# A nanobody against a DUF2249 domain-containing protein

Target, a DUF2249 domain-containing protein: MSHNCSHPVISEGVYPFDARGVAKRFRHAAIFGALDALHPGETMRFCNDHDPLPLLSQINGHFGASVRIEYVQRNPGEIVIDFKVLT

Starting nanobody, numbered sequentially along the chain: QVQLVESGGGLVQAGGSLRLSCAASGRSISLYITGWFRQAPGKEREFVAAIDGSRGSTYYADSVKGRFTISRDNAKNTVYLQMNSLKPEDTAVYYCAAESQYSISLSESDFDYWGQGTQVTVSS

The predicted pose of the binder on its target:
């Protein structure tokens, strides 16, 4: 069973976020605001159609070790990444 | 808003080196992820390398890793691509392009600003 934002497998404390539905102008702010709203132990399950390398650099620079980044799926057109809030 | 002008293209022998420059005007490169795409005849335009003008983070296509180095000089408002160990397969028109520093990806469609291109030809 593949994980994607259109048909998510919902787990407790795991919240889907699909960047494709957010205007490009606002994506950075929406993603960062959503991460700030999560408590330790909660996860944003992020979905995008492209590998978001700049986003990962931005998250690492802003949150550092307080957010863990882990690819769930890395197929062309179907990128799924868990951003787990640790602290 | 930002205008981009490439320079430094030309003819070079295989194994040689060439440095491309992308001079920006109108806005500071610190506000952008700026980089290079290339297009060989009959092929789709492809990502080469990019640098975040604020953070300094760099990104490279697998085909150029270890051979090309992207850098910036914010004081000169210029981005550079140092191309070493050039191969005939590197022959292409190289385009400088820029997108917002807040962009989340390096997709070609996310780059809003483009230069006119500079030809690089690598002879065997």
């Amino acid at each position: 069973m593949s994980h994607n934002c259109s048909h998510p497998v919902i787990s407790e404390g795991v919240y889907p976020f699909d960047a494709r539905g957010v205007a490009k102008r606002f994506r950075h702010a929406a993603i960062f605001g959503a991460l700030d709203a999560l408590h330790p132990g909660e996860t944003m399950r992020f979905c995008n159609d492209h590998d978001p390398l700049p986003l990962l650099s931005q998250i690492n620079g802003h949150f550092g070790a307080s957010v863990r980044i882990e690819y769930v799926q890395r197929n062309p057109g179907e990128i799924v990444i868990d951003f787990k809030v640790l602290t | 808003q930002v205008q981009l002008v490439e320079s430094g293209g030309g003819l070079v022998q295989a194994g040689g080196s060439l440095r491309l420059s992308c001079a920006a005007s109108g806005r500071s490169i610190s506000l952008y992820i700026t980089g290079w795409f290339r297009q060989a005849p009959g092929k789709e335009r492809e990502f080469v390398a990019a640098i975040d003008g604020s953070r300094g983070s760099t990104y490279y296509a697998d085909s150029v890793k270890g051979r090309f180095t992207i850098s910036r000089d914010n004081a000169k408002n210029t981005v550079y691509l140092q191309m070493n160990s050039l191969k005939p397969e590197d022959t292409a028109v190289y385009y400088c392009a820029a997108e917002s520093q807040y962009s989340i990806s390096l997709s070609e469609s996310d780059f809003d600003y483009w230069g006119q291109g500079t030809q690089v030809t690598v002879s065997s």

All structures here were modeled, and all effects on binding are estimates that have not been tested by experiment.

## Step 1: Positions 101 and 106

Changing the binder's glutamine 101 to tyrosine and leucine 106 to isoleucine, both in CDR3, was predicted to be very damaging. In the parent, here the starting design, Gln101 shared a backbone hydrogen bond with target Gln58, and Leu106 rested against target Pro54. The variant could not be placed reliably on the target. Isoleucine branches closer to the backbone than leucine and may have fitted the proline poorly, but either substitution could have been responsible.

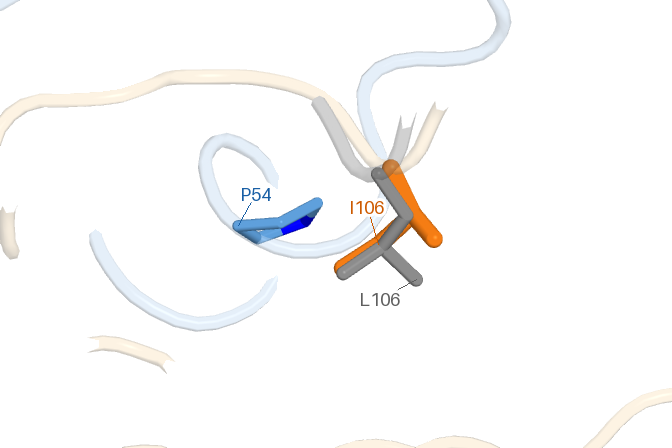
Leucine 106 to isoleucine beside target Pro54, with the old side chain gray, the new one orange and the target blue. Only one of the repeated predictions is pictured each time, with dashes for its possible hydrogen bonds; the text counts only contacts that most of the models share.

## Step 2: Positions 55 and 104

With arginine 55 to tyrosine in CDR2 and isoleucine 104 to leucine in CDR3, predicted affinity was far lower. Arg55 had only grazed the target, whereas Ile104 had packed against target Arg27, Ile31 and Leu55 and hydrogen-bonded to Leu55 backbone to backbone. No dependable complex emerged. The extensive contacts of Ile104 made it the likelier source of trouble, perhaps because this site distinguished even between isomers.

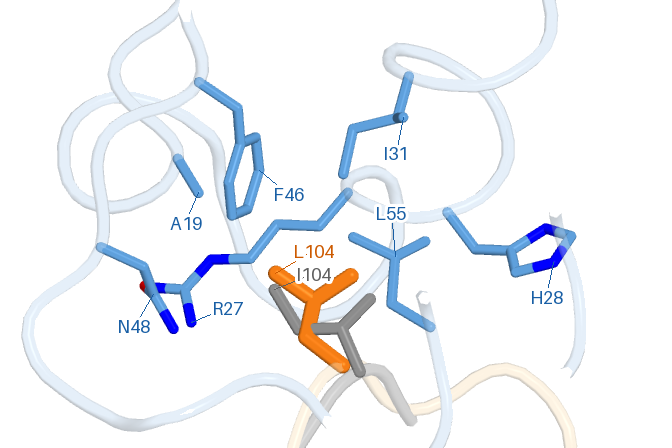
Isoleucine 104 to leucine among target residues including Arg27, Ile31 and Leu55.

## Step 3: Positions 102 and 107

A variant carrying tyrosine 102 to leucine and serine 107 to leucine, both in CDR3, underperformed in silico. Leu102 kept the tyrosine's contact with target His28. Leu107 still lay against target His50 but, lacking a hydroxyl, gave up the serine's hydrogen bond to it. Binder Asp110 gained a backbone hydrogen bond to target Lys24. This mixed exchange did not clearly explain the decline.

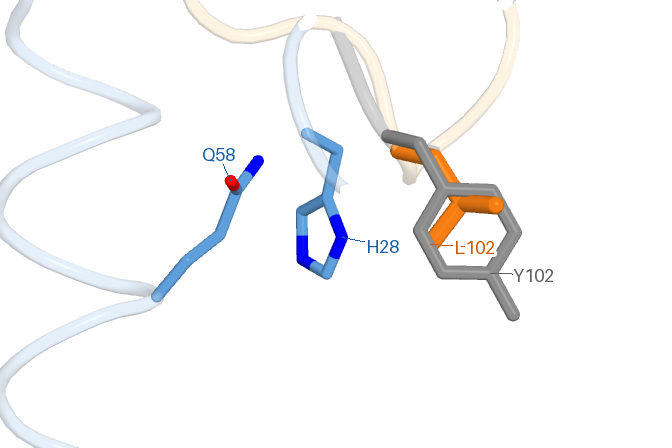
Tyrosine 102 to leucine near target His28 and Gln58.

## Step 4: Positions 59 and 107

Tyrosine 59 to leucine in CDR2, together with serine 107 to alanine, was expected to give a much weaker binder. Tyr59 had covered target Leu53 and Pro54, while leucine reached only Leu53. Ala107 touched target His50 without a hydrogen bond, and binder Asp110 again bonded to target Lys24. Flat aromatic rings stack well on proline, so losing that contact was a plausible cost.

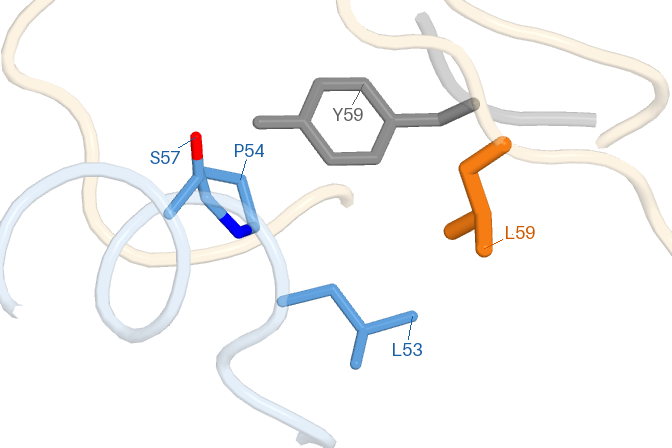
Tyrosine 59 to leucine beside target Leu53, Pro54 and Ser57.

## Step 5: Positions 59 and 105

The predicted effect of tyrosine 59 to asparagine with serine 105 to histidine was strongly negative. Ser105, in CDR3, had merely brushed the target around His50 and Pro52. The variant's placement was too uncertain to read new contacts, but a small polar asparagine was presumably a poor replacement for the ring over target Leu53 and Pro54.

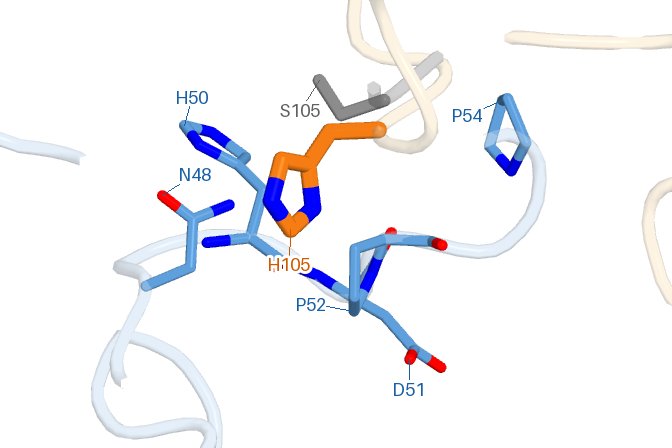
Serine 105 to histidine, overlaid on the parent's pose, near target Asn48, His50 and Pro52.

## Step 6: Positions 102 and 107

Combining tyrosine 102 to aspartate with serine 107 to alanine was predicted to be advantageous, and this variant became the parent. Asp102 stayed against target His28, Ala107 kept the packing on target His50 but not the hydrogen bond, and binder Asp110 gained its backbone bond to target Lys24. Similar changes had accompanied the decline in step 3, so contacts alone did not explain the gain. An acid may have suited the target helix bearing Lys24, Arg27 and His28, or alanine may have fitted better than leucine. The result also pointed to Leu59 as the main liability in step 4.

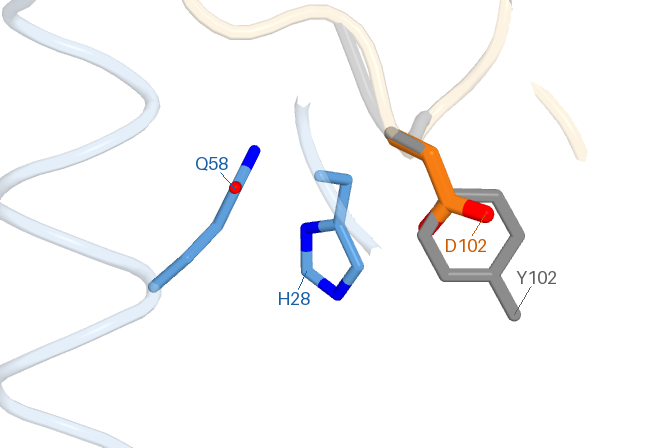
Tyrosine 102 to aspartate near target His28 and Gln58.

## Step 7: Positions 57 and 105

Predicted affinity was higher after serine 57 to threonine in CDR2 and serine 105 to glutamine, and both were carried forward. Binder Ser57 had hydrogen-bonded to the target's own Ser57, which threonine only skimmed in this model. Gln105 turned a marginal contact into a hydrogen bond with target Asn48 and packing on His50. Its longer reach and amide tip offered the likelier explanation, although it was not tried alone.

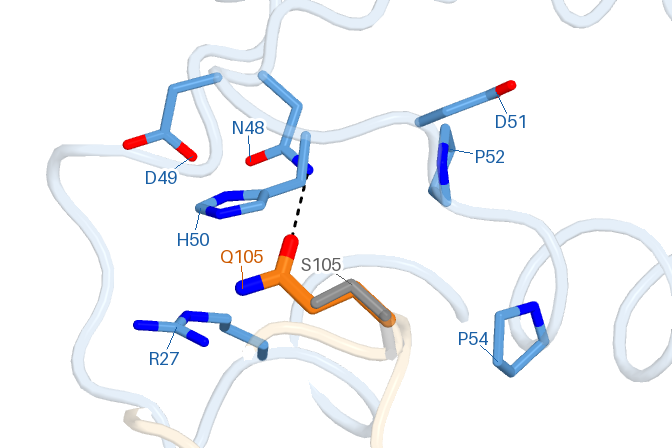
Serine 105 to glutamine among target residues including Asn48 and His50.

## Step 8: Positions 59 and 106

Substituting tyrosine 59 to leucine and leucine 106 to alanine was predicted to be severely damaging. Both original side chains had pressed on target Pro54, and shrinking them together left no credible binding pose. This suggested that the proline needed substantial nonpolar cover.

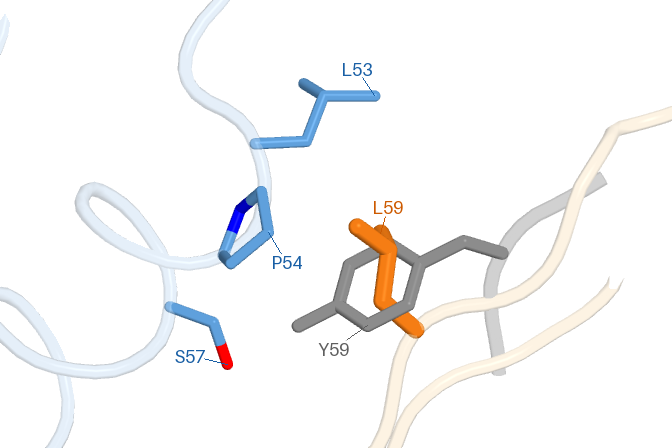
Tyrosine 59 to leucine next to target Leu53, Pro54 and Ser57.

## Step 9: Positions 57 and 102

Threonine 57 to phenylalanine with aspartate 102 to leucine was predicted to be tolerated, with no real change, so the parent was retained. Phe57 packed against target Ser57, to which binder Tyr59 now hydrogen-bonded. Leu102 maintained contact with target His28, while binder Gln101 lost its backbone bond to target Gln58. Gains and losses may have canceled, but a negative charge at 102 did not appear essential.

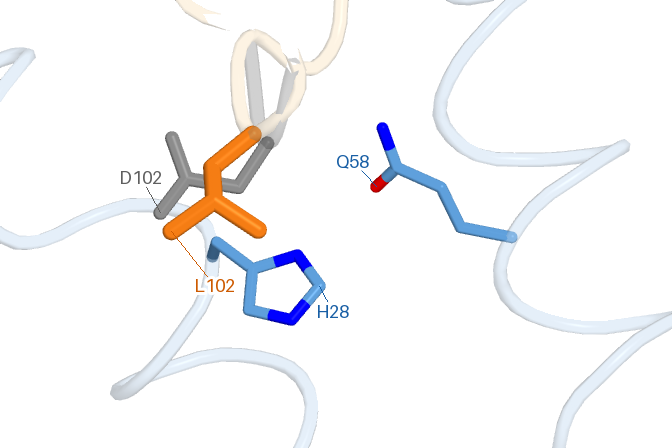
Aspartate 102 to leucine near target His28 and Gln58.

## Step 10: Positions 31 and 59

The design with leucine 31 to aspartate in CDR1 and tyrosine 59 to tryptophan outperformed the parent in silico and replaced it. Neither residue at binder position 31 made a lasting contact. Trp59 covered target Leu53 and Pro54 as tyrosine had, and its broader ring may have buried them more fully. An indirect contribution from Asp31 could not be excluded.

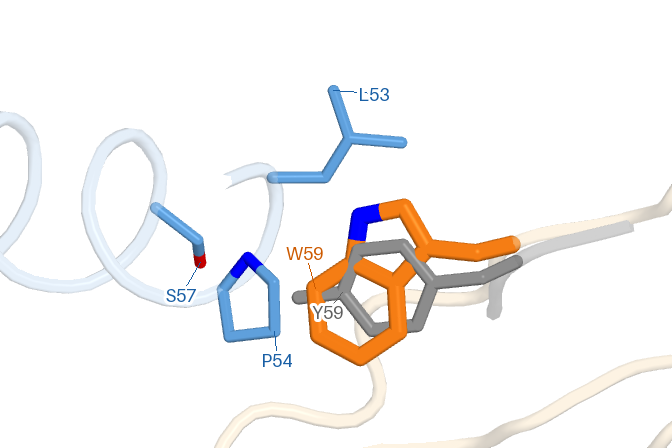
Tyrosine 59 to tryptophan beside target Leu53, Pro54 and Ser57.

## Step 11: Positions 104 and 105

Isoleucine 104 to tryptophan and glutamine 105 to tyrosine yielded what was expected to be a far weaker binder. The model no longer settled on a trustworthy complex. Two large rings on adjacent residues may have crowded the space where Ile104 had met target Arg27, Ile31 and Leu55, and Gln105 had reached Asn48.

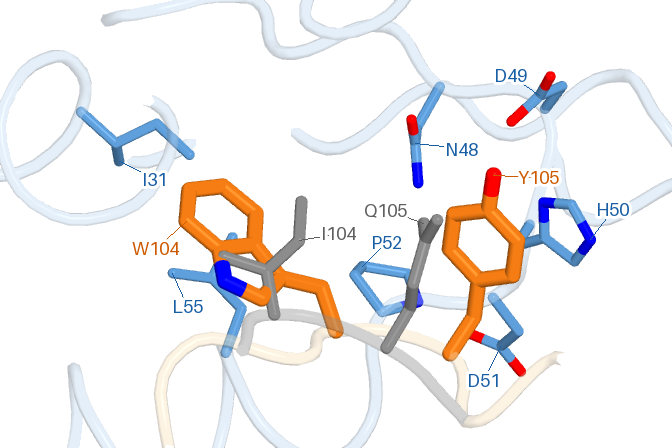
Isoleucine 104 to tryptophan and glutamine 105 to tyrosine, overlaid on the parent's pose, near target Ile31, Asn48, His50 and Leu55.

## Step 12: Positions 55 and 110

For arginine 55 to alanine with aspartate 110 to tyrosine in CDR3, predicted affinity fell sharply. Ala55 lost the arginine's faint contacts. Tyr110 preserved the backbone bond and packing with target Lys24, but traded the aspartate's salt bridge to target Arg27 for packing and a neutral hydrogen bond. Binder Ile104 also lost contact with Arg27, while Gln105 gained a hydrogen bond to target His50. Removing an acid from this basic patch was a likely cost, though both variants lacking Arg55 had fared badly.

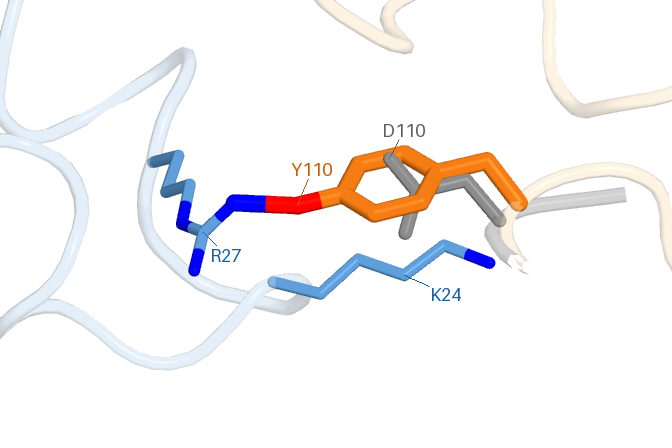
Aspartate 110 to tyrosine beside target Lys24 and Arg27.

## Step 13: Positions 57 and 104

Pairing threonine 57 to leucine with isoleucine 104 to phenylalanine had a large negative predicted effect. In this parent, Thr57 hydrogen-bonded to target Ser57, which a leucine side chain could not do. Phe104 retained the isoleucine's contacts and added target Ala19, Phe46 and Pro52, while binder Glu99 gained a salt bridge to target Lys24. The extra contacts did not account for the outcome. Since position 57 had accepted a nonpolar residue in step 9, a strained fit at 104 seemed more likely.

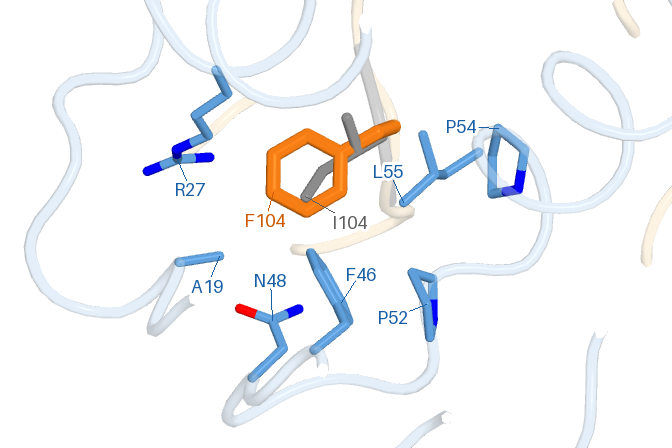
Isoleucine 104 to phenylalanine among target residues including Ala19, Arg27, Phe46, Pro52 and Leu55.

## Step 14: Positions 59 and 103

Tryptophan 59 to phenylalanine plus serine 103 to asparagine in CDR3 underperformed badly in silico. Phe59 still met target Leu53 and Pro54 and added Ser57. Asn103 kept the backbone bond to target Gln58, and binder Ile104 gained contact with target His28. No lost contact explained the drop. Phenylalanine's smaller ring, which has no polar group, or added bulk at 103 might have mattered.

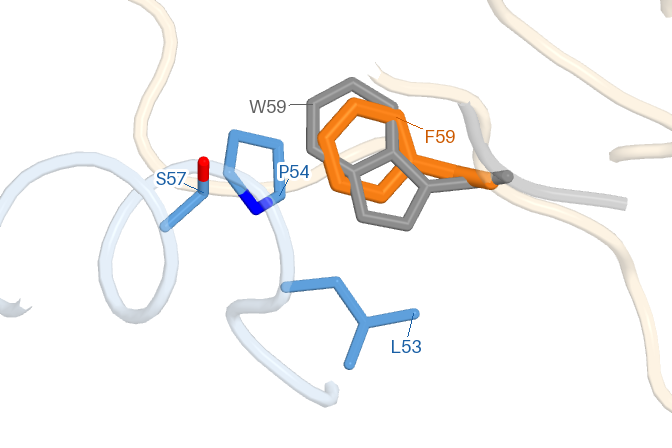
Tryptophan 59 to phenylalanine beside target Leu53, Pro54 and Ser57.

## Step 15: Positions 103 and 105

A weaker binder was expected from serine 103 to leucine with glutamine 105 to tryptophan. Leu103 preserved the backbone bond to target Gln58. Trp105 spread across target Ala19, Arg27, Asn48 and His50 but lost the hydrogen bond to Asn48. Binder Glu99 gained a salt bridge to target Lys24, and Ile104 touched target His28. The wider contact apparently did not offset the lost bond, the larger residue at 103, or both.

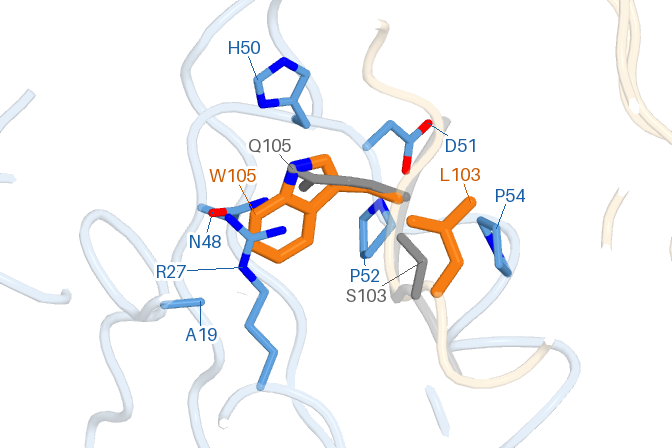
Glutamine 105 to tryptophan and serine 103 to leucine near target Ala19, Arg27, Asn48 and His50.

## Step 16: Positions 106 and 112

Leucine 106 to glycine and aspartate 112 to serine, both in CDR3, were together predicted to be highly damaging. They removed a side chain that had packed on target Pro54 and a charge that had paired with target Lys24, and no reliable pose remained. Glycine may also have loosened the loop.

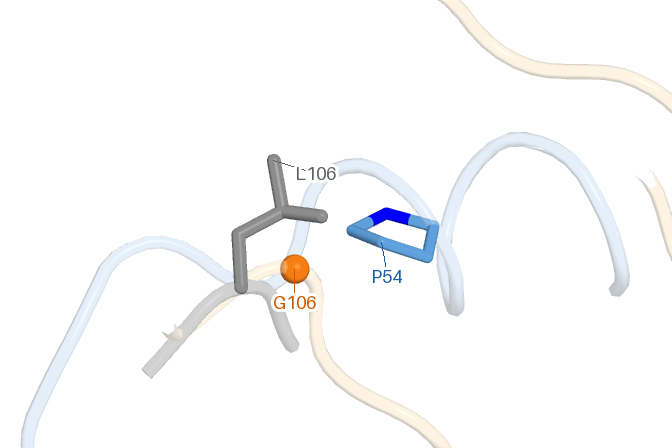
Leucine 106 to glycine beside target Pro54.

## The resulting design

The best design came from step 10: QVQLVESGGGLVQAGGSLRLSCAASGRSISDYITGWFRQAPGKEREFVAAIDGSRGTTWYADSVKGRFTISRDNAKNTVYLQMNSLKPEDTAVYYCAAESQDSIQLAESDFDYWGQGTQVTVSS

It carried Asp31, Thr57, Trp59, Asp102, Gln105 and Ala107. Its interface was modeled with confidence, and it was expected to be a much stronger binder than the starting nanobody.

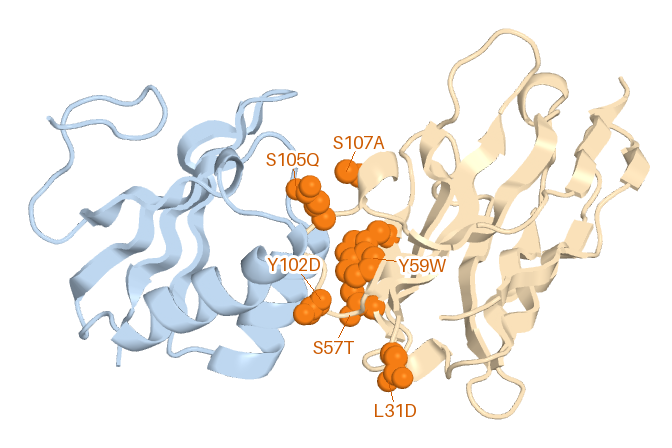
The final complex, with the target pale blue, the binder pale orange and the side chains that differ from the start as orange spheres.

## What the target wants from a binder

Because substitutions came in pairs, each preference was an inference. The predictions favored nonpolar cover for target Leu53 and Pro54, supplied by a large aromatic at binder position 59, tryptophan in the best design, alongside Leu106 and Ile33. They also favored isoleucine at 104, bonded through its backbone to target Leu55. Every variant replacing Ile104 or Leu106 fared far worse.

Around this core, the models favored polar partners: Gln105 for target Asn48, Asp110 and Asp112 for target Arg27 and Lys24, and backbone bonds from Gln101 and Ser103 to target Gln58. Positions 57 and 102 appeared more flexible, and alanine sufficed at 107.

The predictions argued against shrinking residues 59 or 106, enlarging 103, placing large rings at 104 or 105, and removing Arg55 or the acids at 110 and 112. Additional contacts alone did not reliably raise predicted affinity.